The target is PurS, a subunit of phosphoribosylformylglycinamidine synthase from Alicyclobacillus. Its site combines two loops with neighbouring stretches of helix and strand, and faces the first two helices of a 91-residue minibinder.

Target sequence: MKTFDVEVRVWLKPSVFDPQGHAVEQALHTLGFDGAQNVRIGKYMHLTVTGDTEEEARKSVEQMCERVLSNPVMETYAYELKETVV

Starting binder: SDPNYFLVEQFRTLRDYARLFLGWAKQEAAKGPRGRARVREQLERLLDLFRAQKRIIARRYAAMSPNGRLNIAAVDRQFEDIFRQFRALIQ

In silico complex, binder last:
């Protein structure tokens, strides 16, 4: 049984309008950063997982992302996984 | 507690997104008829996302839950209030 550190990034698919990104972009324009465009907001998550092998841990993380951590209709995810010494 | 809470949690992102959409829509509709038209267009896209989400949940429910019942009505009610507010903005 091994422990892995996992970083997960989740963001809206390009075709999905980002109302939060739009609001941030307008705020930047108000402050004079007029060249800031296409602002998109996502989620960053950090967690640990266990598994007998790295392959098992990766499959588990992918299931977590597809079922809970991201919404497959409107979001994309990427993750990085590294074994830790516990 | 409802055994469908994992499926409700999958809807959480879409629900939170719809509420952010509503915030934007209130501001956009206040700009006048062109703003209301943009809100109407984006509502159609949001309804498409909601329908796609329900199809995915229905397929997964059929595969996963031999004695559990997906509480679709509770999910629909959460979104019904949000969509009612959208429709009021563009009337």
């Amino acid at each position: 049984m091994k422990t892995f550190d996992v970083e997960v990034r989740v963001w809206l698919k390009p075709s999905v309008f980002d109302p939060q990104g739009h609001a941030v972009e307008q705020a930047l324009h108000t402050l004079g950063f007029d060249g800031a465009q296409n602002v998109r907001i996502g989620k960053y998550m950090h967690l640990t997982v266990t598994g007998d092998t790295e392959e098992e841990a990766r499959k588990s993380v992918e299931q977590m992302c597809e079922r809970v951590l991201s919404n497959p209709v409107m979001e994309t995810y990427a993750y990085e996984l590294k074994e830790t010494v516990v | 507690s409802d055994p469908n809470y994992f499926l409700v949690e999958q809807f959480r992102t879409l629900r939170d997104y719809a509420r952010l959409f509503l915030g934007w829509a209130k501001q956009e509709a206040a700009k006048g008829p062109r703003g209301r038209a943009r809100v109407r267009e984006q509502l159609e896209r949001l309804l498409d996302l909601f329908r796609a989400q329900k199809r995915i949940i229905a397929r997964r429910y059929a595969a996963m839950s031999p004695n559990g019942r997906l509480n679709i009505a509770a999910v629909d009610r959460q979104f019904e209030d949000i969509f009612r507010q959208f429709r009021a903005l563009i009337q």

One target loop presents Val16 and Phe17, with Pro19 close by; the other presents Asn71, Val73 and Met74, and follows a helix bearing Arg67. Each candidate makes swaps in the template, the best binder so far, and is compared with it. All structures and binding changes described here are computational predictions rather than observations.

The first candidate has leucine in place of Gln10, which hydrogen-bonds to target Arg67 and Asn71, and arginine in place of Leu49, which rests against target Val16 and Val73. This variant is predicted to bind far worse. No reliable pose emerges, so lost hydrogen bonding and a charge beside the valines are only possible causes.

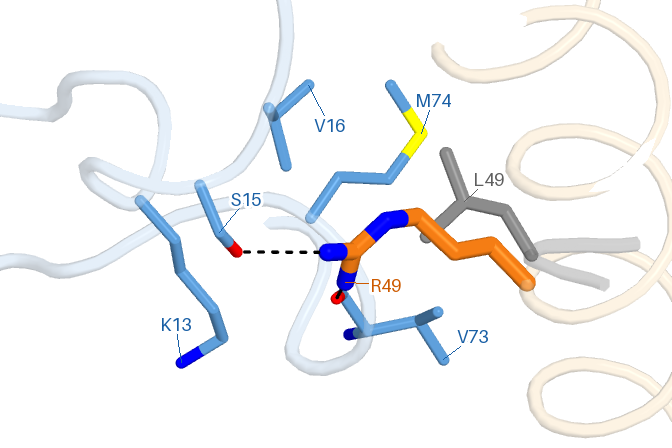
Arginine (orange) in place of Leu49 (gray), with target residues including Val16 and Val73 in blue. Dashes in these pictures mark polar contacts in a single prediction; the text follows the consensus of the predictions, so the two can differ.

Alanine in place of Leu70 alters a third-helix position with no persistent target contact. With this swap, the binder is expected to grip far better, and it becomes the template. Alanine makes no persistent contact either, so the interface contacts leave the gain unexplained.

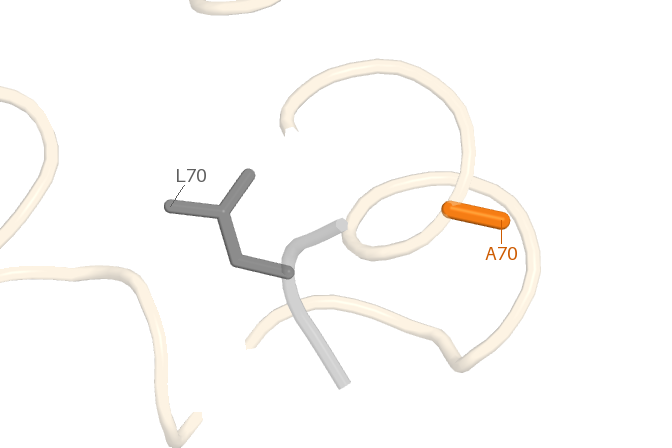
Alanine in place of Leu70, the old binder overlaid on the new pose, with no target residue near enough to draw.

Leucine in place of Phe21, which only grazes target Pro19, comes with glycine in place of Arg34, which has no steady target partner. Relative to the template, the pair raises predicted affinity, and both swaps are kept. Leu21 sits against target Phe17 and Pro19, while binder Tyr17 gains target Leu12 and binder Leu49 loses target Val16. Leucine may fit this nonpolar patch better, although the glycine could also contribute.

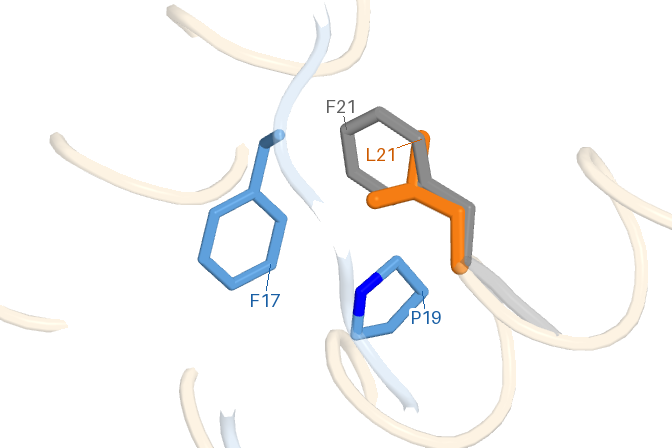
Leucine in place of Phe21, with target Phe17 and Pro19.

Methionine in place of Gln10 replaces a first-helix amide that hydrogen-bonds to the target backbone at Glu66 and Arg67. The variant is computed to bind worse. Methionine lies against target Arg67, Asn71 and Pro72 and retains the bond from its own backbone to Asn71, but packing apparently cannot repay the lost side-chain hydrogen bonds.

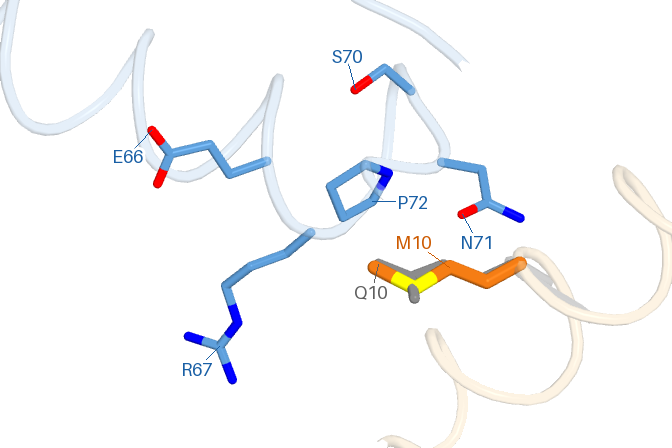
Methionine in place of Gln10, with target Glu66, Arg67, Asn71 and Pro72.

Tyrosine in place of Phe6 adds a hydroxyl to a ring lying against target Arg67. With it, the modelled grip is about the same, and the template stands. Tyrosine meets the same arginine, suggesting that the hydroxyl adds little.

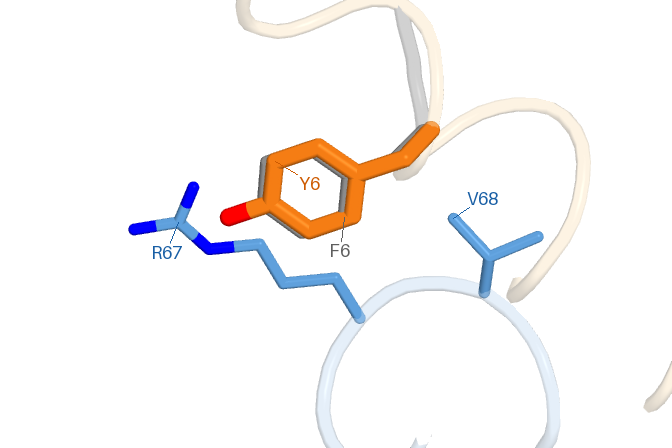
Tyrosine in place of Phe6, with target Arg67 and Val68.

The next candidate has serine in place of Thr13, which touches target Asn71, and histidine in place of Trp24, which covers target Phe17, Pro19 and His22. Predicted affinity stays near baseline, and neither swap is kept. Serine only brushes target Asn71 and Met74, while histidine retains the tryptophan's partners, so a smaller ring may suffice.

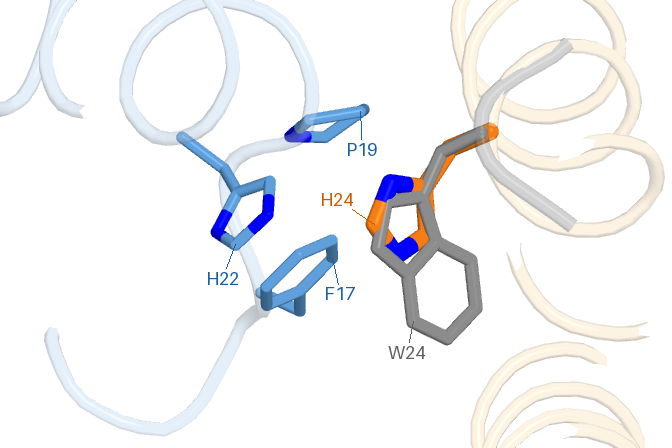
Histidine in place of Trp24, with target Phe17, Pro19 and His22.

Aspartate in place of Phe6 and arginine in place of Leu49 put charges where the template touches target Arg67 and Val73, respectively. This variant is predicted to bind worse. Asp6 forms a salt bridge with Arg67, and Arg49 hydrogen-bonds to target Ser15 and the Val73 backbone, but binder Arg60 now lies near the like charge of Arg67. The new bonds may not cover the cost of stripping water from charged groups.

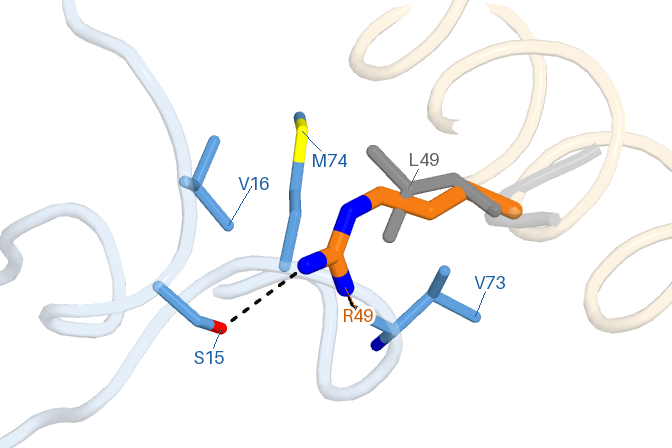
Arginine in place of Leu49, with target Ser15, Val16, Val73 and Met74.

Tyrosine in place of Phe6, against target Arg67, returns alongside isoleucine in place of Glu9, which lacks a steady contact. With both, the binder is expected to grip better, and it becomes the template. Tyr6 stays on Arg67, while Ile9 reaches target Val68. Since tyrosine alone makes little difference, this added hydrophobic contact probably accounts for the gain.

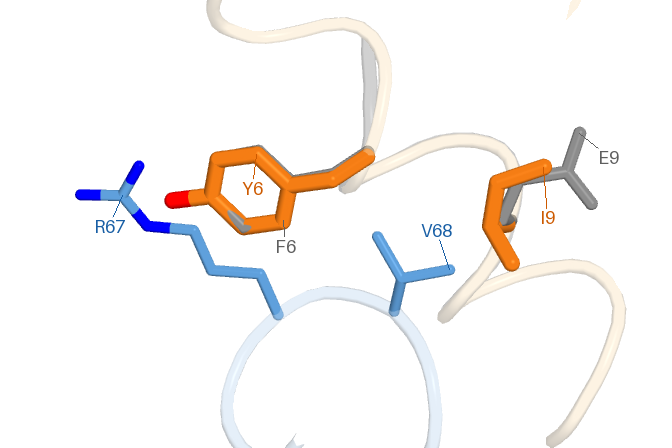
Tyrosine in place of Phe6 and isoleucine in place of Glu9, with target Arg67 and Val68.

Alanine in place of Tyr6, which leans on target Arg67, is paired with glutamate in place of Leu14, which meets target Met74. The pair sharply lowers computed affinity. Alanine scarcely reaches the arginine, and glutamate holds a charge against the nonpolar methionine; either change could explain the loss.

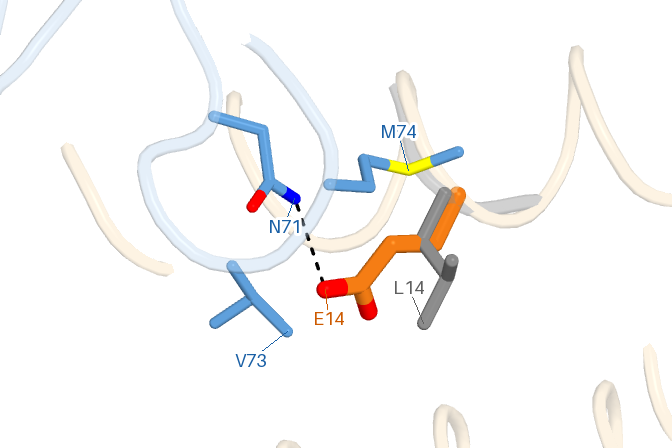
Glutamate in place of Leu14, with target Asn71, Val73 and Met74.

Another candidate has phenylalanine in place of Tyr6, beside target Arg67, and glutamate in place of Ala52, on the second helix against target Val73. It is predicted to bind about as well as the template, which is retained. Both contacts persist, and the glutamate may touch the valine with its nonpolar stem while leaving its charge in water.

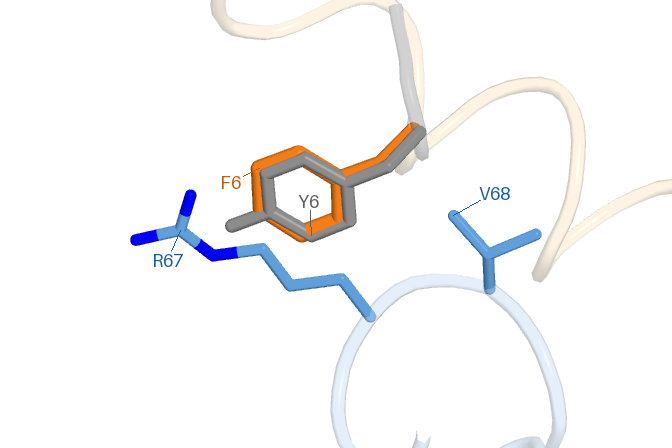
Phenylalanine in place of Tyr6, with target Arg67 and Val68.

Aspartate in place of Thr13, which touches target Asn71, accompanies arginine in place of Tyr17, which contacts target Leu12, Val16, Pro19 and Met74 and hydrogen-bonds to the Phe17 backbone. With these swaps, the modelled grip is far weaker. Binder Arg17 forms a salt bridge with target Asp18 but gives up Val16, Pro19 and the backbone bond, while Asp13 sits near target Glu75. Lost aromatic packing and repulsion between the acids may both contribute.

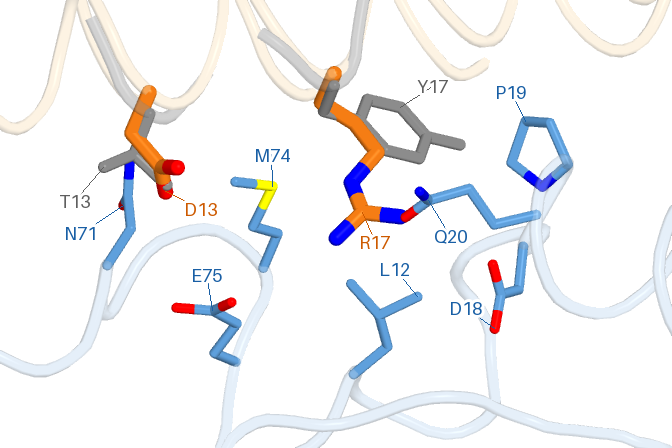
Arginine in place of Tyr17 and aspartate in place of Thr13, with target Leu12, Asp18, Met74 and Glu75.

Arginine in place of Tyr6 and proline in place of Leu21 change the residues facing target Arg67 and Phe17, respectively. Against the template, predicted affinity falls steeply. Both contacts survive and Pro21 also meets target Pro19, but binder Tyr17 and Trp24 lose that residue. Proline lacks a backbone amide hydrogen and plausibly distorts the first helix, while Arg6 brings like charges together.

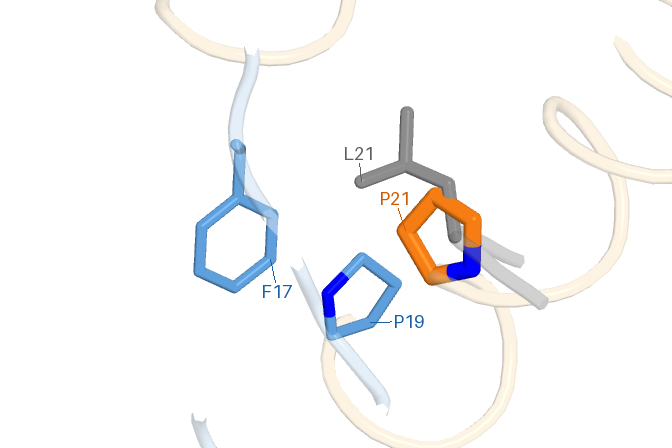
Proline in place of Leu21, with target Phe17 and Pro19.

Isoleucine in place of Tyr6, which rests on target Arg67, comes with valine in place of Gln10, which bonds to target Glu66, Arg67 and Asn71. This variant is computed to bind worse. Ile6 shifts to target Val68, and Val10 keeps only Asn71, to which binder Thr13 now also hydrogen-bonds. As with methionine, losing the glutamine amide is a likely cause, although the isoleucine may share responsibility.

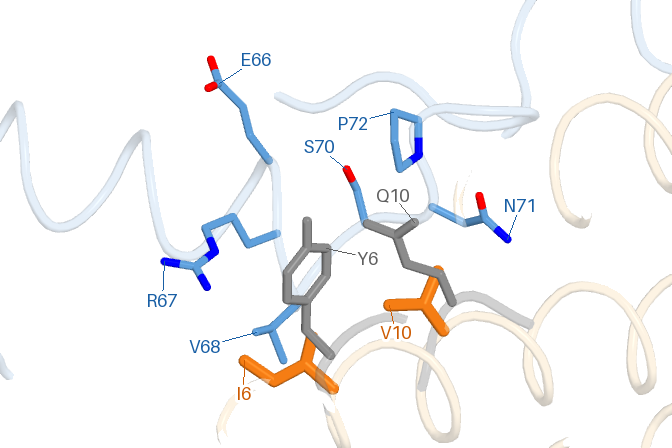
Valine in place of Gln10 and isoleucine in place of Tyr6, with target Glu66, Arg67, Val68 and Asn71.

Tryptophan in place of both Ala52, which touches target Val73, and Gln53, which hydrogen-bonds to target Asn71, enlarges adjacent second-helix side chains. The binder is expected to grip less well. Both rings meet Val73 and the bond from position 53 disappears, suggesting that bulk here is a poor substitute for a polar contact.

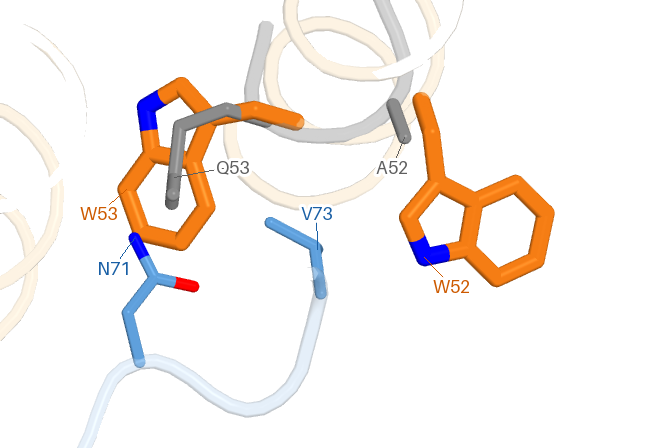
Tryptophan in place of Ala52 and Gln53, with target Asn71 and Val73.

Methionine in place of Leu21, against target Phe17, is combined with asparagine in place of Gln53, bonded to target Asn71. Modelled affinity remains near baseline, and the template is unchanged. Methionine touches target Phe17 and Pro19, while asparagine keeps the hydrogen bond and meets target Val73, so each seems to preserve the chemistry of its position.

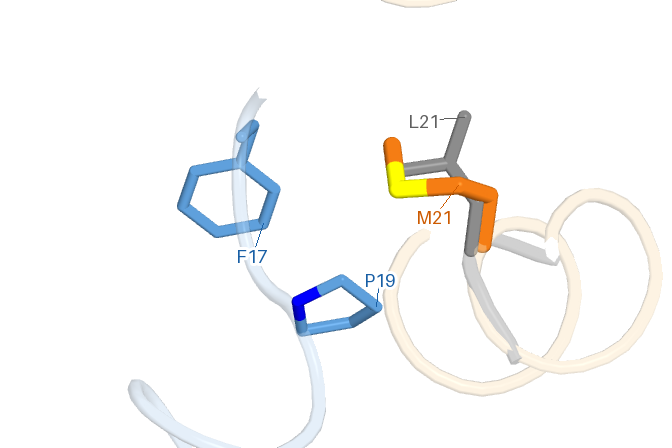
Methionine in place of Leu21, with target Phe17 and Pro19.

Proline in place of Leu14 changes a first-helix residue lying against target Met74. The variant is predicted to bind far worse. Proline touches target Asn71 and Met74, but binder Gln10 loses its packing against Asn71 and binder Leu49 leaves target Val73. A disturbed helix probably unsettles the wider interface.

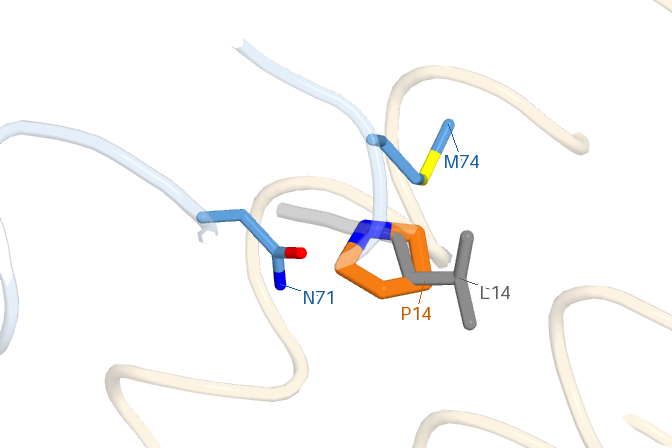
Proline in place of Leu14, with target Asn71 and Met74.

The best design overall is therefore the eighth candidate, with tyrosine in place of Phe6, isoleucine in place of Glu9, leucine in place of Phe21, glycine in place of Arg34 and alanine in place of Leu70. It is predicted to bind far better than the starting binder, and its interface is modelled with confidence.

Final binder: SDPNYYLVIQFRTLRDYARLLLGWAKQEAAKGPGGRARVREQLERLLDLFRAQKRIIARRYAAMSPNGRANIAAVDRQFEDIFRQFRALIQ

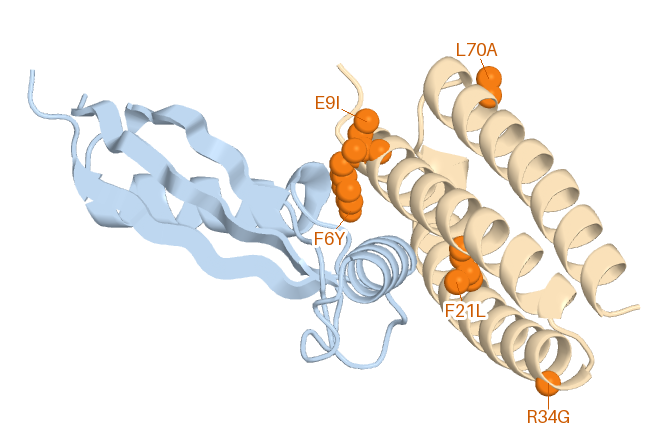
The final complex, with the target pale blue, the binder pale orange and side chains that differ from the start as orange spheres.

For this target, the predictions favor an unbroken first helix with a largely nonpolar face: an aromatic ring at position 6 against target Arg67, isoleucine at 9 against Val68, leucine at 14 against Met74, and tyrosine at 17 spanning both loops. Around target Phe17 and Pro19, they accept leucine or methionine at binder position 21 and tryptophan or histidine at 24. They also favor well-placed amides, with glutamine at 10 bonding to the target backbone and glutamine or asparagine at 53 bonding to target Asn71. Beside target Val73, leucine appears to suit position 49, while 52 tolerates alanine or glutamate. Away from the interface, alanine at 70 is strongly preferred to leucine, for reasons the contacts do not reveal.

The predictions disfavor proline within the first helix and loss of the Gln10 amide. On the less certain evidence of paired swaps, they also argue against charges at binder positions 13, 14, 17 and 49, and against adjacent tryptophans at 52 and 53.